# Editing an antibody Fv against a molybdopterin synthase subunit

Target, the molybdopterin synthase sulfur carrier subunit from Cyanophyceae: MPEPISITVKLFAIYQEAYGQPEVQWQFSEGATVGAVRDRALAEHPKLEAWRDRTRLGLNLQFVADDTPLKDGDEVVLIPPVSGG

Starting Fv, numbered sequentially along its heavy (H:) and light (L:) chains: VH: EVQLQESGPSLVKPSQTLSLTCSVTGDSISSNAWSWIRKFPGNKLEYMGYIDYDGDTYYHPSLKSRISITRDTSKNQHYLQLSSVTTEDTATYYCANYPLEYWGEGTLVTVSA VL: DIVLTQSPATLSVTPGDSVSLSCRASQSISQFLHWYQQKSHESPRLLIKYEAERASGIPSRFSGSGSGTDFTLSINSVETEDFGMYFCQQNASKPYTFGGGTKLEIK

Predicted structure:
């Protein structure tokens, strides 16, 4: 049986506010992609759905496409657009 | 630790409104979304709807003409009202958070003349 | 509406056996498949969320996997406290739905 992979998810701005903390540890199926991380956050906090298309996905300090594969221990960053306040 | 407890009548007559209360301890209801689920005889589960932390609601389409989910943040409670009940509404009713990690104990409601 | 079909309806096993429970969705639901256990006279208990993540306090003998439409809950070396009903649930698309359940019973 494949073991789940463990991902650190860093949260900024509206994501950090929704979760009440700067990061979470999540598990995914082997073969999951970076887009799955954003999709889960939006499923847990439906009010954030409006930000889906404007959220950038970081993987290990690089911006990446949704379909980029995850591996165990990866660090994903959910970066919403930031206005000057 | 978050705990949920349903309360309300166990017997309701057809055509009346079923009213249930979910009391939450260990967290503020204004920081989460809260769900109602029911389990019919025969082990069929139905997700009825939720109220989110902004007070906005979602209802199962088959129920939306009869259901109301509300809350009172000062009492840390949320409520289910289901109007015009029939015997088909006999079920065990659960409250839960969203996405259904913490569940109440459940309360059996029988709709019978 | 997304229909979740669980199989088998009943699974009879001896403690120590390893088992797999199936949940098939009528269309892709991505990762949004969750597993619950419900024992007699108890509330449902979340076991696995988002197809693969064990909920807090759930023993490692429980694991989940999936492919967007076909999902499996595996129990490695069933213990006596594991007997009961198992339900899958999806929140990919409203209305959110549950599977019909699999009863895990002692042989």
């Amino acid at each position: 049986m494949p073991e789940p992979i463990s991902i650190t998810v860093k949260l900024f701005a509206i994501y950090q506010e929704a979760y009440g903390q700067p990061e979470v540890q999540w598990q995914f199926s082997e073969g999951a992609t970076v887009g799955a991380v954003r999709d889960r956050a939006l499923a847990e906090h439906p009010k954030l759905e409006a930000w889906r298309d404007r959220t950038r996905l970081g993987l290990n300090l690089q911006f990446v496409a949704d379909d980029t594969p995850l591996k165990d221990g990866d660090e994903v960053v959910l970066i919403p657009p930031v206005s000057g306040g | 630790e978050v705990q949920l407890q349903e309360s309300g009548p166990s017997l309701v007559k057809p055509s009346q409104t079923l009213s249930l209360t979910c009391s939450v301890t260990g967290d503020s209801i204004s920081s989460n979304a809260w769900s109602w689920i029911r389990k019919f005889p025969g082990n069929k589960l139905e997700y009825m709807g939720y109220i989110d932390y902004d007070g906005d609601t979602y209802y199962h389409p088959s129920l939306k003409s009869r259901i109301s989910i509300t809350r009172d943040t000062s009492k840390n409670q949320h409520y289910l009202q289901l109007s015009s009940v029939t015997t088909e509404d006999t079920a065990t009713y659960y409250c839960a958070n969203y996405p259904l990690e913490y569940w109440g104990e459940g309360t059996l409601v029988t709709v019978s003349a | 509406d997304i229909v979740l079909t669980q199989s088998p309806a009943t699974l009879s096993v001896t403690p120590g056996d390893s088992v797999s429970l199936s949940c098939r969705a009528s269309q892709s639901i991505s990762q949004f498949l969750h597993w619950y256990q419900q024992k007699s006279h108890e509330s449902p208990r979340l076991l696995i969320k988002y197809e693969a993540e064990r909920a807090s306090g759930i023993p490692s003998r429980f694991s989940g996997s999936g492919s967007g439409t076909d999902f499996t809950l595996s129990i490695n070396s069933v213990e006596t406290e594991d007997f009961g009903m198992y339900f899958c649930q999806q929140n990919a698309s409203k209305p959110y739905t549950f599977g019909g359940g699999t009863k895990l019973e002692i042989k």

All structures and binding outcomes here are computed, not measured.

## L:Gln31Val

L:Gln31, in CDR-L1, hydrogen-bonds to the backbone of the target's Ala36. If we introduce valine, does predicted binding go down? Yes, it drops below the reference, our best design so far. No reliable pose emerges, perhaps because valine cannot make that bond.

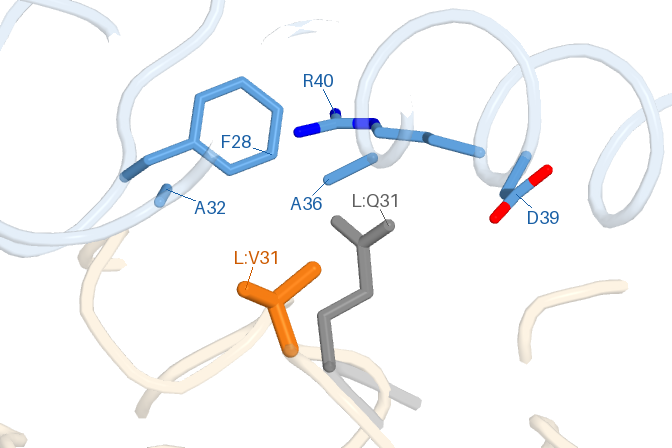
L:Gln31Val near target Ala36 and Arg40, with the old side chain gray, the new one orange and the target blue. Each close-up shows one of several predicted models, with close polar atoms joined by dashes; some don't hold up in repeat predictions, and the text doesn't count them.

## H:Ser30Thr, H:Leu100Gln, L:Gln31Thr

Of these residues, only L:Gln31 steadily touches the target. Which is predicted to bind more tightly, mutant or reference? The reference. The mutant's placement is uncertain; threonine may be too short to replace glutamine.

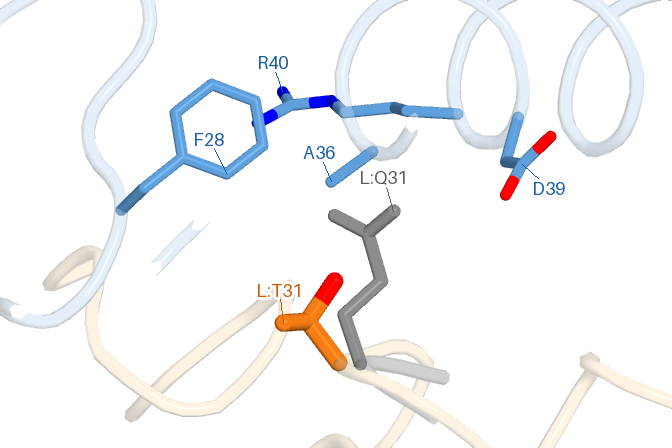
L:Gln31Thr near target Ala36 and Arg40.

## L:Gln31Phe

An aromatic ring now replaces the amide that bonds to Ala36. Is the modelled binder tighter or looser? Looser, with no dependable pose. In this background, bulk apparently cannot substitute for the bond.

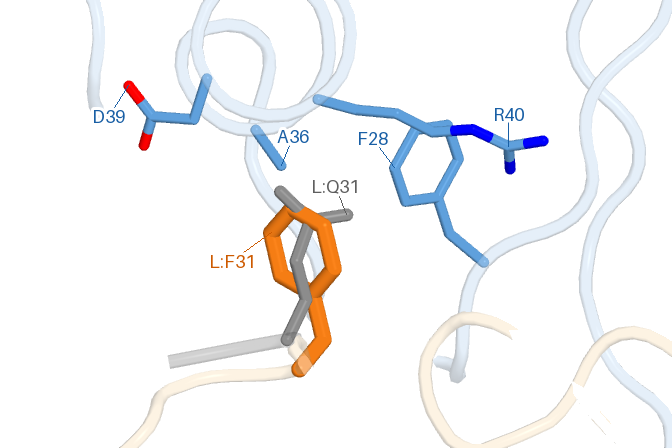
L:Gln31Phe near target Phe28, Ala36 and Arg40.

## H:Asp56Ser, H:Tyr98Phe, L:Gln31Asp

H:Asp56 has no lasting contact. H:Tyr98, in CDR-H3, lies against the target's Glu44 and bonds to its Ala43 backbone, as L:Gln31 does to Ala36. Can you tell whether predicted affinity improves? No, it drops. The pose is unresolved, possibly because both backbone bonds are sacrificed.

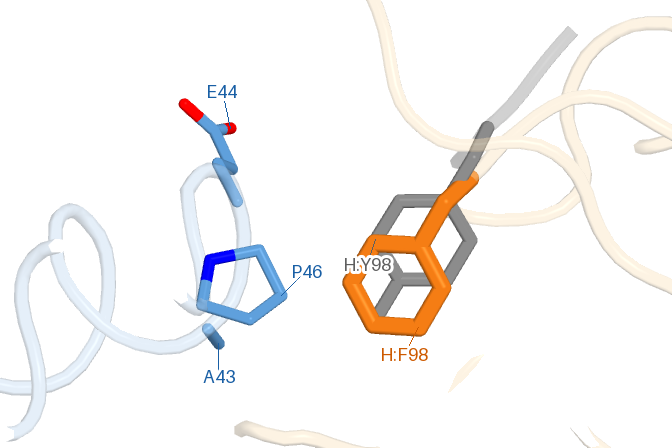
H:Tyr98Phe near target Ala43, Glu44 and Pro46.

## H:Asp54Tyr, L:Gln31Trp, L:Glu53Tyr

H:Asp54 grazes the target's Lys47, and L:Gln31 holds Ala36. L:Glu53, in CDR-L2, contacts strand residues Trp26 and Gln27 and forms a salt bridge with Arg40. What would you expect? Expect weaker binding. No trustworthy pose appears, though losing acids beside basic target residues plausibly hurts.

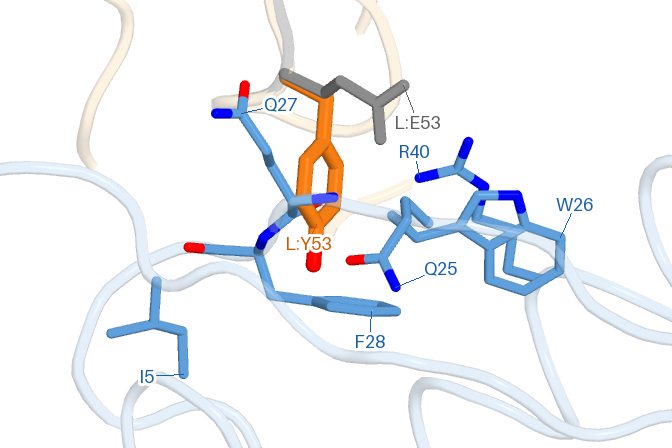
L:Glu53Tyr, laid onto the earlier pose, near target Trp26, Gln27 and Arg40.

## L:Phe32Glu, L:Ala52Gln, L:Glu53Gln

L:Phe32 covers the target's Asp39, Arg40 and Ala43, L:Ala52 meets Ser29, and L:Glu53 pairs with Arg40. Does predicted binding go down? Yes, and the pose is again uncertain. Lost packing, a missing salt bridge or repulsion from Asp39 could each contribute.

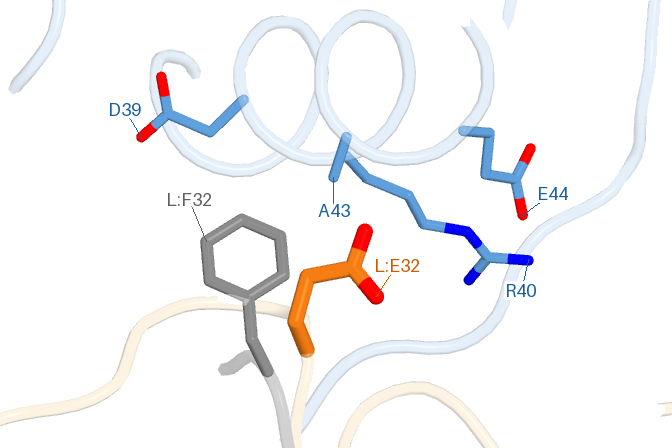
L:Phe32Glu, laid onto the earlier pose, near target Asp39, Arg40 and Ala43.

## H:Ala33Glu

H:Ala33, in CDR-H1, makes no consistent contact. Which binds more tightly in the model? The mutant, by far, and it becomes the reference. Glutamate hydrogen-bonds to the target's His45, while H:Tyr50 settles against Pro46. The longer, polar side chain probably bridges a gap that alanine cannot.

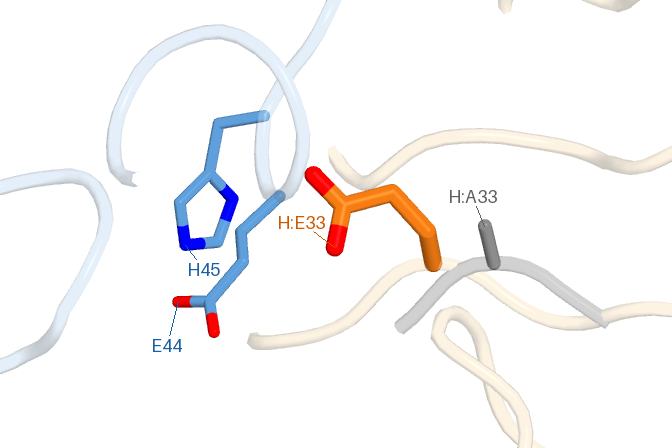
H:Ala33Glu near target Glu44 and His45.

## H:Tyr53Pro, H:Tyr98Leu, L:Tyr50Phe

H:Tyr53 rests on the target's Ala18 and Lys47, and H:Tyr98 engages Ala43, Glu44 and Pro46. L:Tyr50 lies along Arg40 and Glu44, bonding to the latter. Is the modelled binder tighter or looser? Much looser. Proline keeps only Lys47, leucine only Pro46, and phenylalanine packs without bonding. The combined losses probably explain the fall.

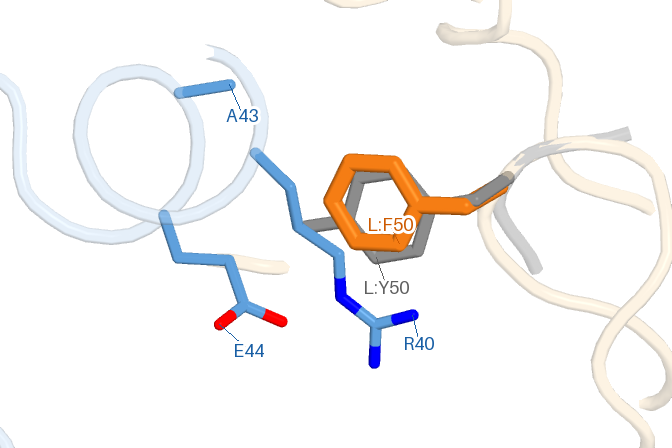
L:Tyr50Phe near target Arg40, Ala43 and Glu44.

## H:Ser31Arg, L:Ser30Arg, L:Ala52Val

H:Ser31 skims the target's Ala18, L:Ser30 has no steady partner, and L:Ala52 touches Ser29. Does predicted affinity improve? Yes, and all three edits carry forward. L:Arg30 forms a salt bridge with the target's Asp39, despite nearing its Arg52. L:Val52 extends the packing to Pro4 and Phe28, while H:Arg31 still only brushes Ala18. The light-chain edits look the likelier contributors, but neither is isolated.

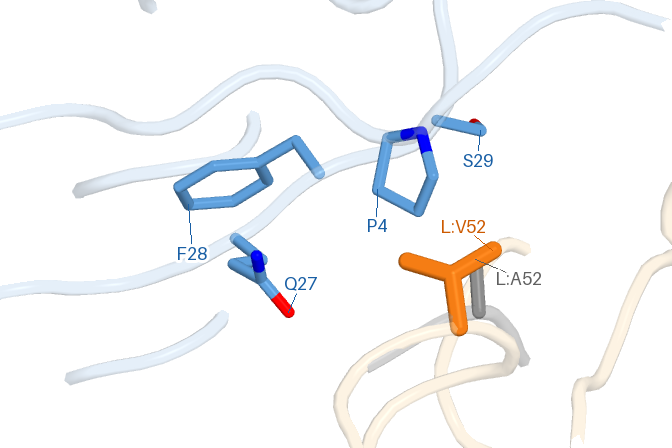
L:Ala52Val near target Pro4, Phe28 and Ser29.

## H:Asn32Arg, H:Pro99Asn, L:Gln31Phe

H:Asn32 has no stable contact, H:Pro99 grazes the target's Glu44, and L:Gln31 still bonds to Ala36. What would you expect? Expect stronger binding; this mutant becomes the reference. H:Asn99 bonds to the Glu44 backbone, L:Phe31 nestles against Phe28, Ala36 and Arg40, and H:Arg32 brushes Ala18. H:Tyr98 loses its Ala43 bond, and L:Phe32 leaves Arg40.

L:Gln31Phe fared worse alone in the starting design. Perhaps anchors added elsewhere now make the glutamine's bond dispensable, or the accompanying edits supply the gain.

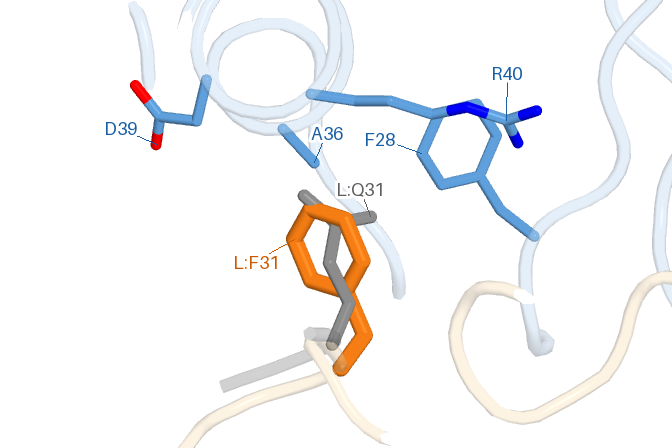
L:Gln31Phe near target Phe28, Ala36 and Arg40.

## H:Tyr50Val, H:Asp52Trp, H:Tyr98Trp

H:Tyr50 skims the target's Pro46, H:Asp52 forms a salt bridge with Lys47, and H:Tyr98 covers Glu44 and Pro46. Does predicted binding go down? Yes. H:Val50 loses touch, H:Trp52 meets Lys47 without a charge, and H:Trp98 trades Pro46 for His45. Neighboring loop residues also release Lys47, and H:Asn99 loses its backbone bond, suggesting that the bulky rings disturb the fit.

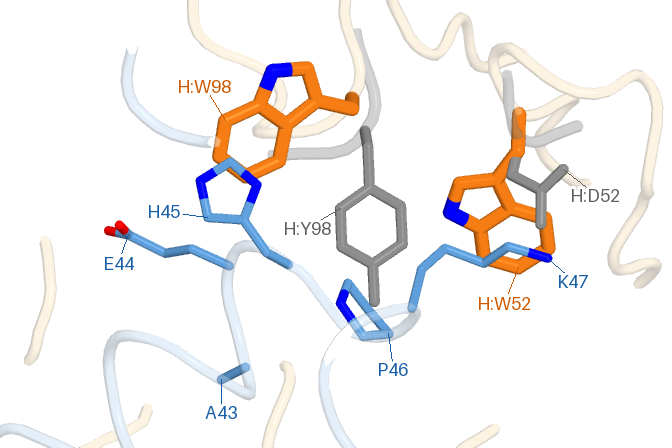
H:Tyr98Trp and H:Asp52Trp near target Glu44, His45, Pro46 and Lys47.

## H:Asp56Glu, H:Tyr98Val, L:Phe32Trp

H:Asp56 now pairs with the target's Lys47, H:Tyr98 covers Glu44 and Pro46, and L:Phe32 touches Asp39 and Ala43. Which is predicted to bind more tightly? The reference, by a wide margin. H:Glu56 and H:Asp52 both lose Lys47, and H:Val98 scarcely reaches Glu44. L:Trp32 adds Arg40, but L:Phe31 loses it. Keeping a charge may not suffice when the geometry changes.

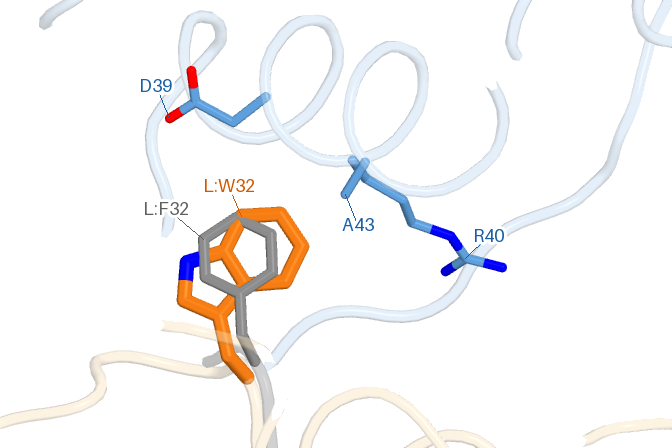
L:Phe32Trp near target Asp39, Arg40 and Ala43.

## H:Tyr53Phe, L:Phe32His, L:Glu53Tyr

H:Tyr53 leans on the target's Lys47 and L:Phe32 on Asp39 and Ala43, while L:Glu53 binds Arg40 and the Gln27 backbone. Is the modelled binder tighter or looser? Far looser. H:Phe53 retains Lys47, but L:His32 loses Ala43, and L:Tyr53 merely rests on Gln27. L:Tyr50 also stops bonding to Glu44. The missing Arg40 salt bridge is a plausible cause, though not an isolated one.

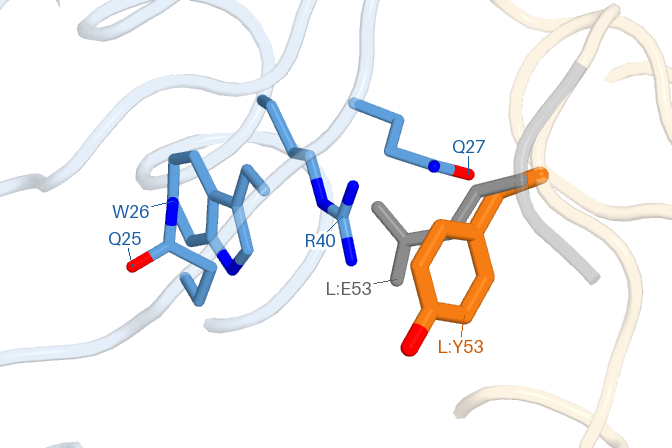
L:Glu53Tyr near target Gln27 and Arg40.

## L:Phe32Ile

Here only the ring on the target's Asp39 and Ala43 changes. Does predicted affinity improve? No, it holds about steady, and the reference stays. Isoleucine keeps Ala43, L:Phe31 picks up Asp39, and L:Tyr50 gains Ala43 while losing its Glu44 bond. The neighbors seem to compensate, so neither this ring nor that bond looks essential.

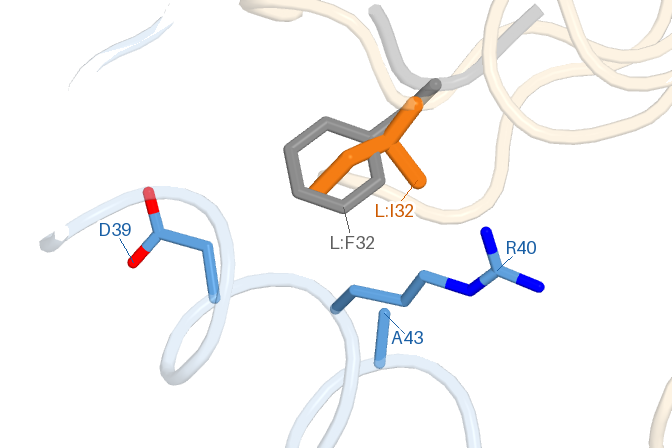
L:Phe32Ile near target Asp39, Arg40 and Ala43.

## H:Tyr98Leu, L:Phe31Ile, L:Val52Ala

H:Tyr98 covers the target's Glu44 and Pro46. L:Phe31 touches Phe28, Ala36 and Arg40, and L:Val52 meets Pro4, Gln27, Phe28 and Ser29. What would you expect? Expect much weaker binding. Leucine keeps only Pro46, isoleucine only Phe28, and alanine only Ser29. The smaller side chains probably leave gaps that new hydrogen bonds to His45 and Ser29 cannot offset.

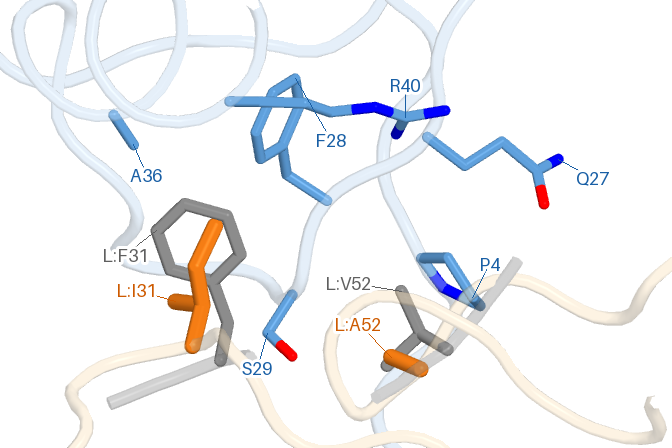
L:Val52Ala and L:Phe31Ile near target Pro4, Phe28, Ser29 and Ala36.

## What the predictions favor

The best design carries H:Ser31Arg, H:Asn32Arg, H:Ala33Glu, H:Pro99Asn, L:Ser30Arg, L:Gln31Phe and L:Ala52Val. It is predicted to bind far better than the start, with a confidently modelled interface.

Final sequence: VH: EVQLQESGPSLVKPSQTLSLTCSVTGDSISRREWSWIRKFPGNKLEYMGYIDYDGDTYYHPSLKSRISITRDTSKNQHYLQLSSVTTEDTATYYCANYNLEYWGEGTLVTVSA VL: DIVLTQSPATLSVTPGDSVSLSCRASQSIRFFLHWYQQKSHESPRLLIKYEVERASGIPSRFSGSGSGTDFTLSINSVETEDFGMYFCQQNASKPYTFGGGTKLEIK

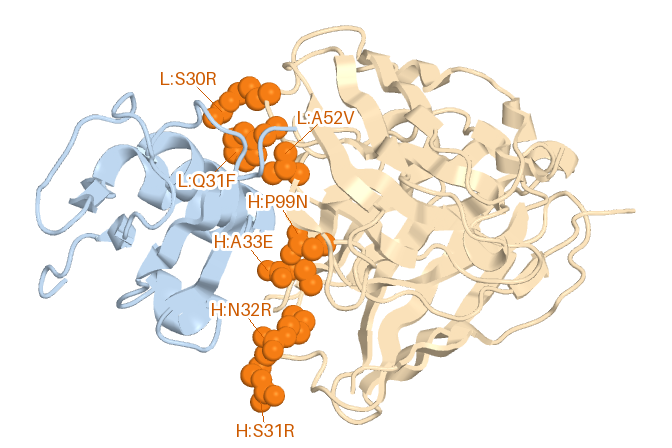
The final complex, with the target pale blue, the binder pale orange and the changed side chains as orange spheres.

The predictions favor complementary charges: H:Asp52, H:Asp54 and H:Asp56 around the target's Lys47, L:Glu53 facing Arg40, and L:Arg30 facing Asp39. H:Glu33 gives the only isolated gain, although its His45 bond is not a steady feature of the final model.

They also favor close packing: L:Phe31 and L:Val52 around the target's Phe28, H:Tyr98 over Glu44 and Pro46, and L:Tyr50 along Arg40 and Glu44, with polar H:Asn99 bonding to the Glu44 backbone. Hydrophobic phenylalanine or isoleucine serves at L:32.

They discourage removing the acids that pair with Lys47 and Arg40, shrinking the side chains beside Phe28, replacing H:Tyr98, or giving up L:Gln31 before other anchors exist. Most of these warnings come from combined edits, so individual blame remains uncertain.